# Tuning a nanobody against a YceI-like protein

The target is a lipid/polyisoprenoid-binding YceI-like domain-containing protein from Bacteroidota.

Target sequence: MKKLLFSLLALAPISLFAQSNNWKLDNSHASVKFTVSHLAISEVEGKFKTFEGDFVATKPDFTDAQINFSVDVNSVDTDSEGRDKHLKGDDFFATDKYPKMTFKSTSFKKVNGKEYALEGNLTIRDVTKKVKFKVTGGSSIKDPWGNNRAGFKATTTIDRTQFNVSGGRPAVGADVEIVLNLEFVQAKA

Starting nanobody, numbered sequentially rather than by an antibody scheme: EVQLVESGGRLVRTGGSLRLSCAASGFVFEVYSMGWFRQAPGKEREVVAAIGPTGSSTWHADFVKGRFTISRDNAKNTVYLQMNSLKPEDTAVYYCAAKDPLSRRWEYDYWGQGTQVTVSS

Predicted starting complex, target first:
């Protein structure tokens, strides 16, 4: 009987420094804007100054993206202090109770050339609804600072009354056009 | 890959009714405004009706007010034009069109091939 002694070579674990799948919003190149009709003859435009966002994605085309976005509703700015105060009240955002709007994506799919459908759950006040955005952009580049950077433009229209943001009807329209211009930078691991 | 396909155009008598449909694909339909346009032989194309993305905002040209109604069904990716009390001057090719939310109010980006409506006396 020949006993074969096999020396067990311990394989050192291969430590792979995976490129980070996390993308962080660059707030200096980002905007969250909205538009609503007034008396059906003009439009009120506004923005939110304070927001944060990130996504996780592994594919170069971002079609597996998991997106989280949060808006501080107290940061609303319509160029009217009186209107901004009213928007924070109980008939609108009720910011004392609901200081943030949130969006969590459920799907990001290409629908044509450079147009994507972004689906997700939008929460305003205590109401959550599934909404869809049209998204353009999504090509990543190497920026002048050596980071991977991707730009997106996202657009939708929502009915604010479905979120109990009901004040000012009928003089202020129910439909709110939302436009986001965003840049994200890939985080390092 | 973007398609707008109109249907329902036919010959009808004066005073009759028609419903036009436009099936949409290849874009995020529910964020686009939709419109119906028409063009009679030798005339310029003109807007008939328009509808916003949610369906709650509509506009109708004065020459069709009270007779035509635009609507949409976002679950079916379809826009409609209900046409009542038809007149011979309504005879035209009717076009469905889609407007990118960032385009100007009357700047339509996608167009169907049209459906013929003919109204006889």
């Amino acid at each position: 009987m020949k006993k074969l002694l096999f020396s067990l070579l311990a394989l050192a674990p291969i430590s792979l420094f995976a490129q980070s799948n996390n993308w962080k919003l660059d707030n200096s190149h980002a905007s969250v804007k909205f538009t609503v009709s007034h008396l059906a003859i003009s439009e009120v435009e506004g923005k939110f100054k304070t927001f944060e966002g990130d996504f996780v994605a592994t594919k170069p085309d971002f079609t597996d993206a998991q997106i989280n976005f949060s808006v501080d509703v107290n940061s609303v700015d319509t160029d009217s202090e009186g209107r901004d105060k009213h928007l924070k009240g109980d008939d609108f955002f009720a910011t004392d109770k609901y200081p943030k709007m949130t969006f969590k994506s459920t799907s990001f799919k290409k629908v044509n050339g450079k147009e994507y459908a972004l689906e997700g759950n939008l929460t305003i006040r205590d109401v959550t609804k599934k909404v869809k955005f049209k998204v353009t952009g999504g090509s990543s580049i190497k920026d002048p600072w050596g980071n991977n950077r991707a730009g997106f433009k996202a657009t939708t229209t929502i009915d604010r009354t479905q979120f109990n943001v009901s004040g000012g009807r009928p003089a202020v329209g129910a439909d709110v056009e939302i436009v986001l211009n965003l840049e994200f930078v890939q985080a390092k691991a | 890959e973007v398609q707008l396909v109109e249907s329902g155009g036919r010959l009808v008598r004066t005073g009759g009714s028609l419903r036009l449909s436009c099936a949409a694909s290849g874009f995020v339909f529910e964020v686009y405004s939709m419109g119906w346009f028409r063009q009679a032989p030798g005339k310029e194309r003109e807007v008939v009706a328009a509808i916003g993305p949610t369906g709650s905002s509509t506009w109708h040209a004065d020459f069709v007010k009270g007779r035509f109604t635009i609507s949409r069904d976002n679950a079916k990716n379809t826009v409609y034009l209900q046409m009542n009390s038809l007149k011979p001057e309504d005879t035209a090719v009717y076009y469905c069109a889609a407007k990118d939310p960032l385009s100007r109010r009357w700047e339509y980006d996608y167009w169907g091939q049209g459906t013929q409506v003919t109204v006889s006396s």

All structures and binding outcomes here are computed predictions, not measurements.

## S57R and D100P

Binder S57, in CDR2, only grazes target D175, while D100, in CDR3, forms a salt bridge with target K134. After S57R and D100P, the binder is predicted to hold on to the target more tightly than the starting design does, making this mutant the running best.

R57 brushes target S37 and D175, P100 hardly reaches target K134, and binder V28 stops packing against target E115. These contacts don't explain the gain. Proline may stiffen CDR3 in a useful shape, but this mutant cannot separate the two replacements.

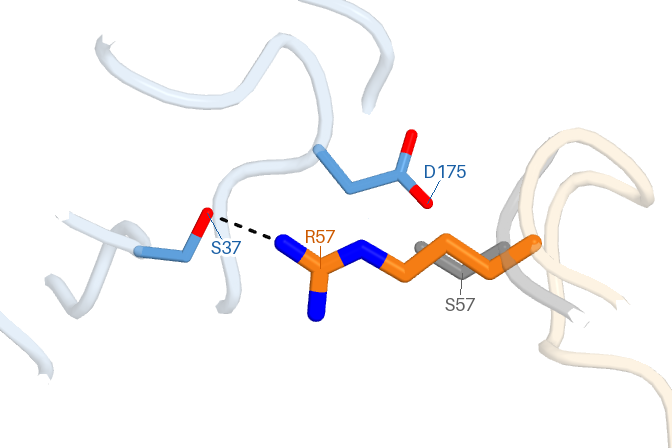
S57R near target S37 and D175, with the old side chain in gray, the new one in orange and target residues in blue. Throughout, dashed lines are the polar contacts of just the one model drawn; a bond that most other predictions lack is treated as absent in the text.

## E30Y and Y32R

In CDR1, E30 rests against target K132, and Y32 hydrogen-bonds to target E115 while packing against E115 and K134. Once E30Y and Y32R are introduced, the nanobody becomes a far weaker binder in the model.

Y30 lies against target K132 and F133 and bonds to the F133 backbone, but R32 finds no stable partner, and contacts shift elsewhere. Losing the tyrosine at 32 is a plausible cause, though either replacement could contribute.

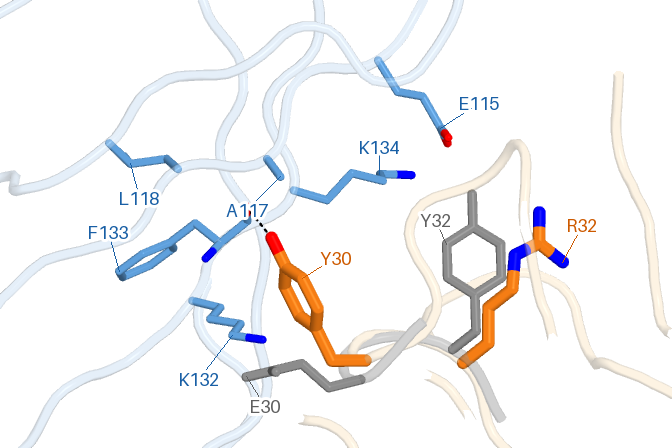
E30Y and Y32R with target E115, A117, L118 and K132 to K134.

## F27W and V31I

Also in CDR1, F27 skims target V111, N112 and E115, and V31 nestles against target K134 and T156. The predicted outcome for F27W with V31I, compared with the running best, is a large loss.

The mutant cannot be placed on the target with confidence, so there are no new contacts to interpret. Both side chains grow, which makes crowding a reasonable guess.

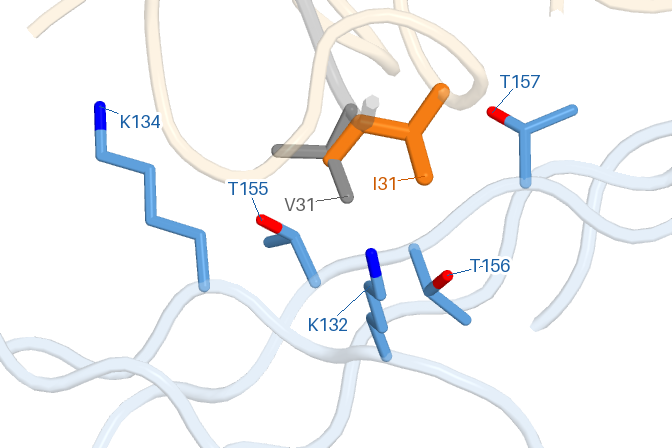
V31I with target K132, K134 and T155 to T157.

## E30D and S103A

Binder E30 leans on target K132, while S103, in CDR3, has no consistent contact. After E30D and S103A, the binder is expected to grip more tightly than the running best does, and both replacements are carried forward.

D30 keeps the packing and forms a salt bridge with target K132, which E30 makes in the starting design but lacks after the first replacements. A103 still has no steady partner. The shorter acid may position its charge better, although an indirect effect of the alanine cannot be excluded.

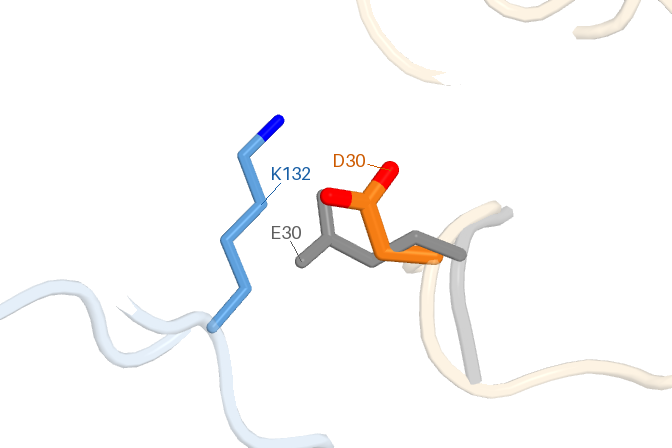
E30D beside target K132.

## P100S and L102K

In CDR3, P100 lightly touches target K134, and L102 lies across target T155, E177 and V179. With P100S and L102K in place, the nanobody becomes a much weaker binder by prediction.

S100 remains marginal, and K102 keeps only target V179, forming no salt bridge with E177. Binder P101 loses its packing on target K134, although binder Y32 gains a hydrogen bond there. A looser loop and the loss of leucine's nonpolar surface could both matter.

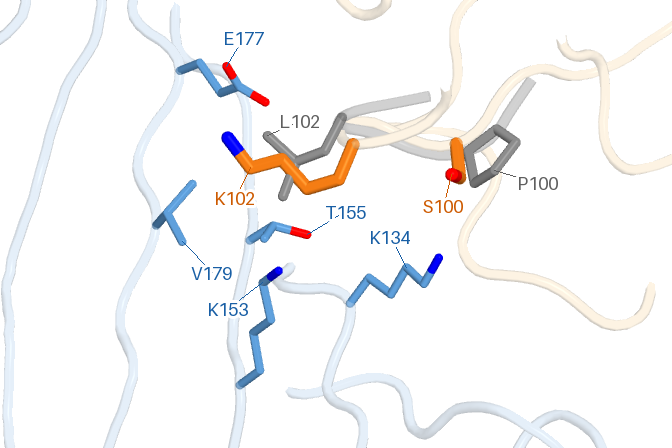
L102K and P100S with target K134, K153, T155, E177 and V179.

## G26I and V31L

Binder G26, in CDR1, makes a backbone hydrogen bond to target N112, and V31 sits against target K134 and T156. Set against the running best, the computed outcome for G26I with V31L is a heavy loss.

No reliable bound arrangement emerges. Glycine may permit a backbone shape that isoleucine resists, or leucine may not fit where valine does.

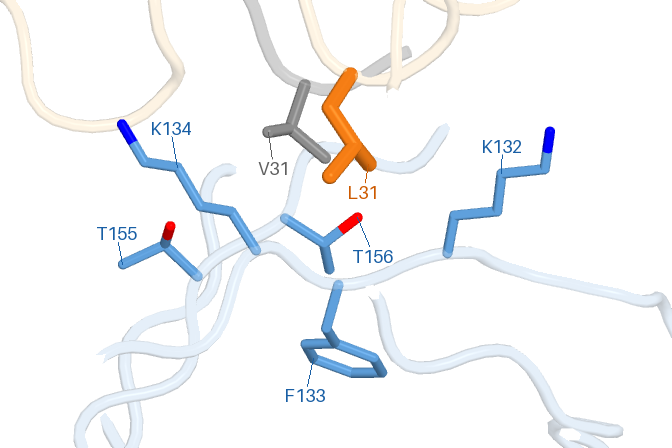
V31L with target K132 to K134, T155 and T156.

## P100D

This replacement restores the original aspartate where binder P100 just grazes target K134. After P100D, the binder is predicted to hold on more loosely than the running best does.

The salt bridge to target K134 returns, and binder Y32 also bonds to that lysine. However, Y32 stops packing against target E115, and binder P101 loses its packing on target K134 and T155. This single change supports proline at 100, probably because seating its neighbors is worth more than the charge pair.

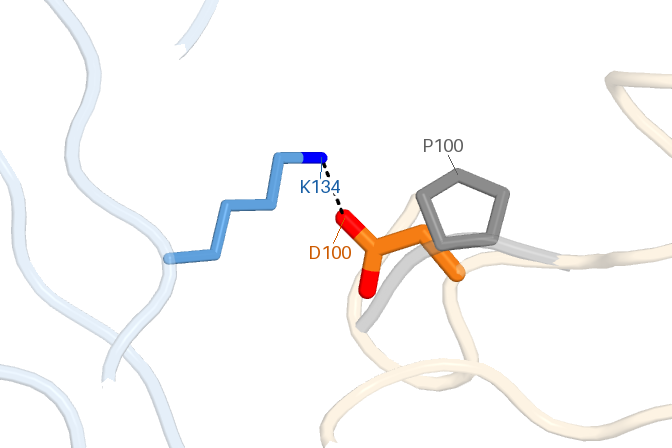
P100D beside target K134.

## Y32R

Binder Y32, which bonds to target E115 and packs against E115 and K134, now changes alone. Once Y32R is introduced, the nanobody becomes a weaker binder in the model.

R32 puts a positive charge near target K134, and binder V31, P101 and L102 each lose some packing. Repulsion and the missing aromatic ring likely both contribute.

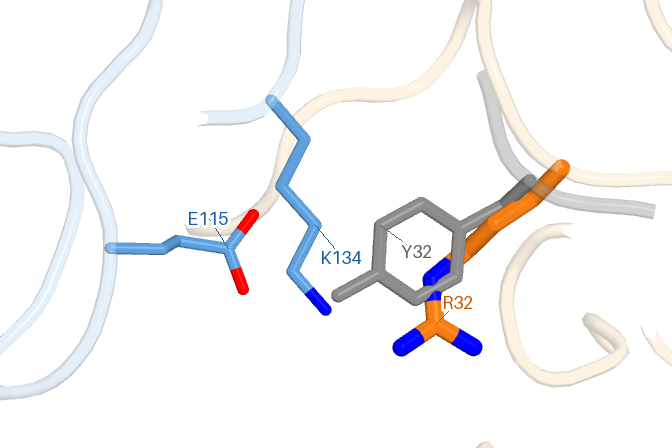
Y32R with target E115 and K134.

## S56N

In CDR2, S56 hydrogen-bonds to target D175. The predicted outcome for S56N, with the running best as the point of comparison, is a gain, and the replacement is kept.

N56 preserves that bond, packs against target D175 and adds a hydrogen bond to target D159. The longer amide side chain seems able to span two acids where serine reaches only one.

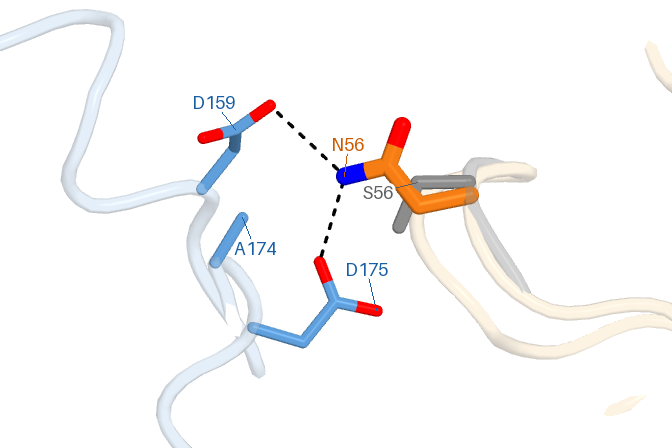
S56N with target D159, A174 and D175.

## D30E and P101I

Binder D30 packs and pairs with target K132, while P101, in CDR3, rests on target K134 and T155. After D30E and P101I, the modelled hold on the target is looser than that of the running best.

E30 keeps the packing but loses the salt bridge, and I101 contacts target E177 instead of proline's partners. New contacts from binder V28 to target K132 and binder Y32 to target K134 apparently fail to compensate. Either replacement could be responsible.

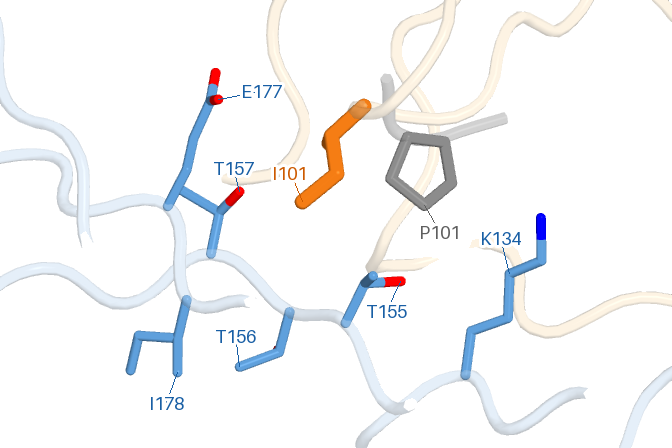
P101I with target K134, T155 to T157, E177 and I178.

## G26Q and D30W

Binder G26 bonds through its backbone to target N112, and D30 forms the salt bridge with target K132. Once G26Q and D30W are introduced, the nanobody is expected to become a weaker binder.

Q26 retains the backbone bond, so that contact does not require glycine. W30 packs against target V131 and K132, and binder V28 picks up packing on target E115. The missing salt bridge is a likely cost, though it isn't isolated here.

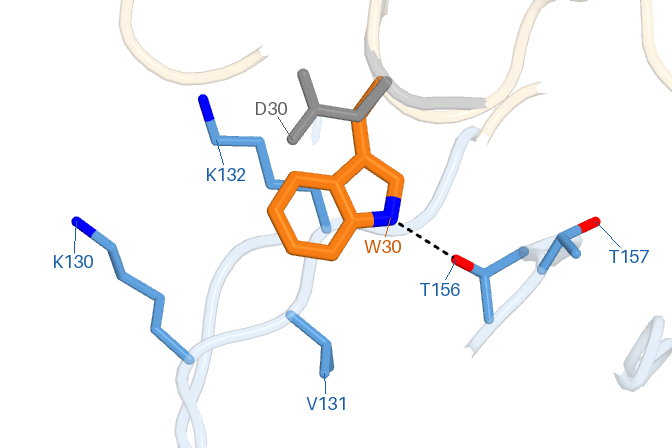
D30W with target K130 to K132, T156 and T157.

## R57S

Binder R57, which brushes target S37 and D175, returns to serine. Relative to the running best, the computed outcome for R57S is a wash, so R57 stays.

S57 makes only glancing contact with target D175. Neither residue appears to do much, which points to D100P as the useful half of the first mutant.

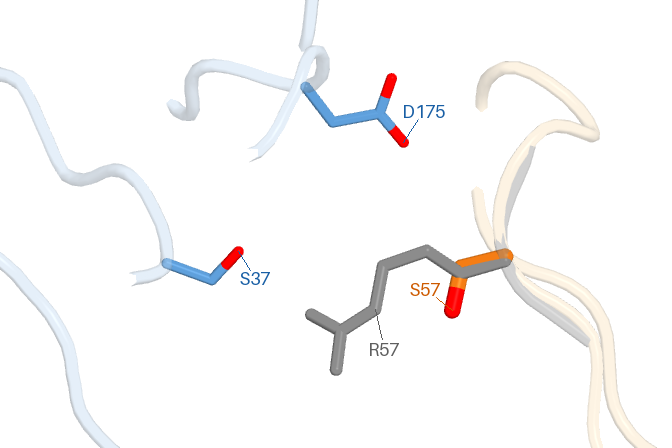
R57S with target S37 and D175.

## V28R and T54L

V28, in CDR1, makes a backbone hydrogen bond to target E115 and packs against A117 and K134. T54, in CDR2, contacts target T157, I158 and D175, hydrogen-bonding to the last. After V28R and T54L, the binder is predicted to hold on far more loosely than the running best does.

Its placement is too uncertain to assign contacts. Arginine would bring bulk and positive charge near the target's lysines, and leucine lacks threonine's hydroxyl, so both are suspects.

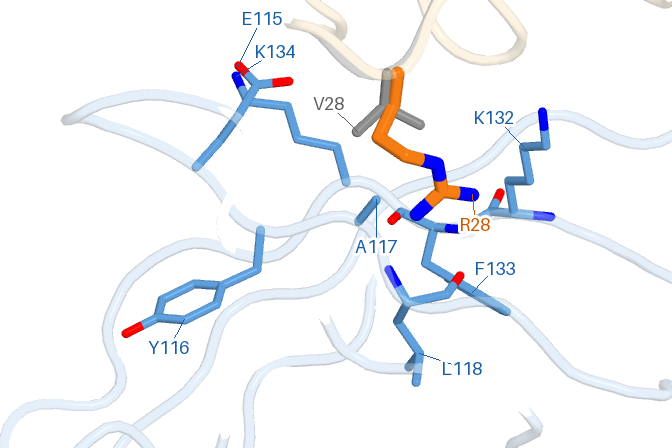
V28R, laid onto the earlier design's pose, with target E115 to L118 and K132 to K134.

## V31Q

Binder V31, tucked against target K134 and T156, now changes by itself. With V31Q introduced, the nanobody becomes a far weaker binder by prediction.

Q31 keeps that packing and adds hydrogen bonds to target T156 and the backbone of K132 and T157. Binder V28 gains packing on target K132, but binder D30 loses its salt bridge. The added bonds make the loss hard to explain from contacts alone. Burying a larger, polar side chain may cost more than they repay, and a size limit would also fit the isoleucine and leucine mutants.

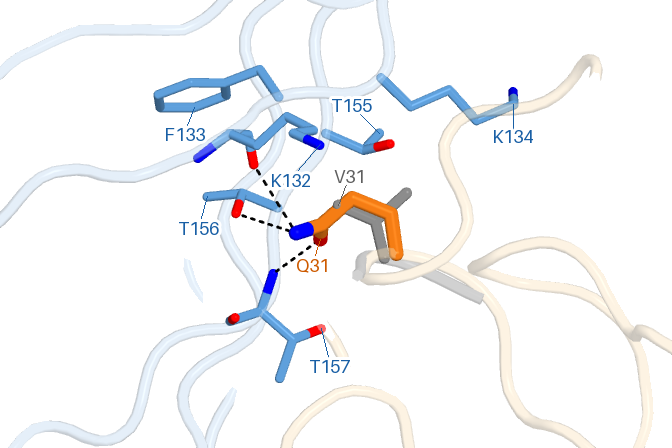
V31Q with target K132 to K134 and T155 to T157.

## V28T and Y32T

Binder V28 and Y32 both bond to target E115 and lean on K134, with V28 also touching target A117. The predicted outcome for V28T with Y32T, against the running best, is a large loss.

The model settles on no dependable complex. Threonine adds polarity at 28 and probably falls short of tyrosine's reach at 32, but their shares of the loss are unknown.

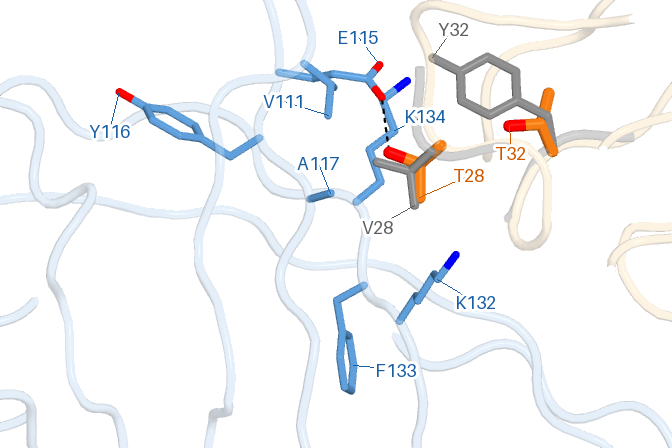
V28T and Y32T with target V111, E115 to A117 and K132 to K134.

## Y32E

Binder Y32 lies against both an acid and a base, target E115 and K134. After Y32E, the binder is expected to hold on far more loosely than the running best does.

E32 forms a salt bridge with target K134 but sits close to the like charge of E115. This mirrors Y32R: either charge probably repels one of the target pair, whereas neutral tyrosine can engage both.

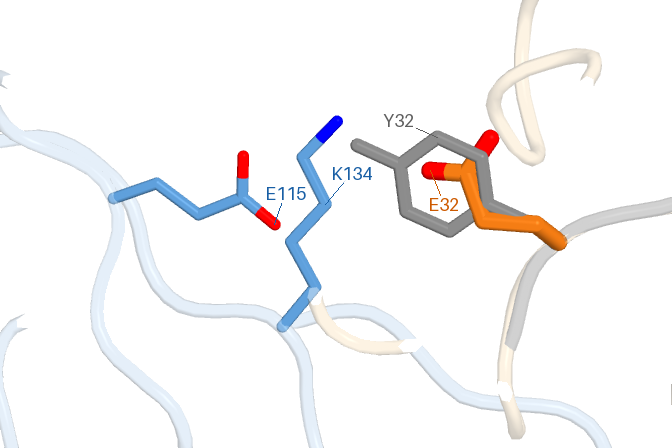
Y32E with target E115 and K134.

## The resulting design and what the target wants

The overall best is the S56N mutant, which carries E30D, S56N, S57R, D100P and S103A. It is predicted to bind far better than the starting design, with a confidently modelled interface.

Final sequence: EVQLVESGGRLVRTGGSLRLSCAASGFVFDVYSMGWFRQAPGKEREVVAAIGPTGNRTWHADFVKGRFTISRDNAKNTVYLQMNSLKPEDTAVYYCAAKPPLARRWEYDYWGQGTQVTVSS

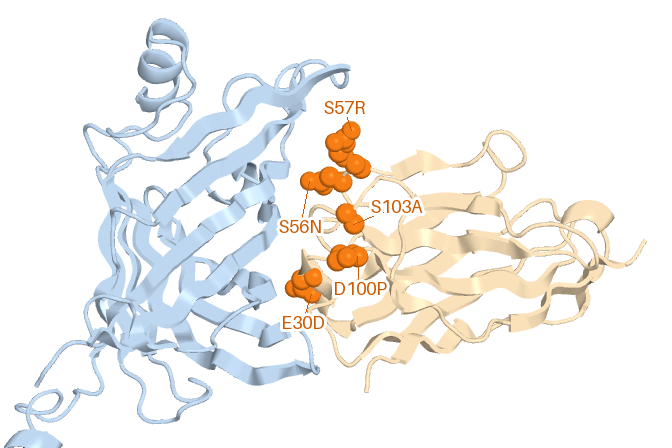
The final complex, with the target in pale blue, the binder in pale orange and side chains that differ from the start as orange spheres.

The predictions favor a binder whose CDR1 fits closely against the target strands carrying E115, K132 and K134. That means compact valines at binder positions 28 and 31, a short acid at 30 and tyrosine at 32. Binder E1, V2 and G26 add contacts around target N112.

In CDR2, they favor neutral hydrogen-bond donors, with T54 meeting target D175 and N56 spanning target D159 and D175, while binder P53 rests on target T157. In CDR3, they favor proline at 100, apparently to position P101 and L102 for nonpolar packing across target K134, T155, E177 and V179. Binder position 57 accepts serine or arginine.

The clearest things to avoid, each tested alone, are a charge at binder position 32, glutamine at 31 and aspartate at 100. Paired replacements also caution against extra bulk at 31 and polar residues at 28 or 102. On this surface, a new hydrogen bond or salt bridge tends not to improve predicted binding when it disturbs the contacts around it.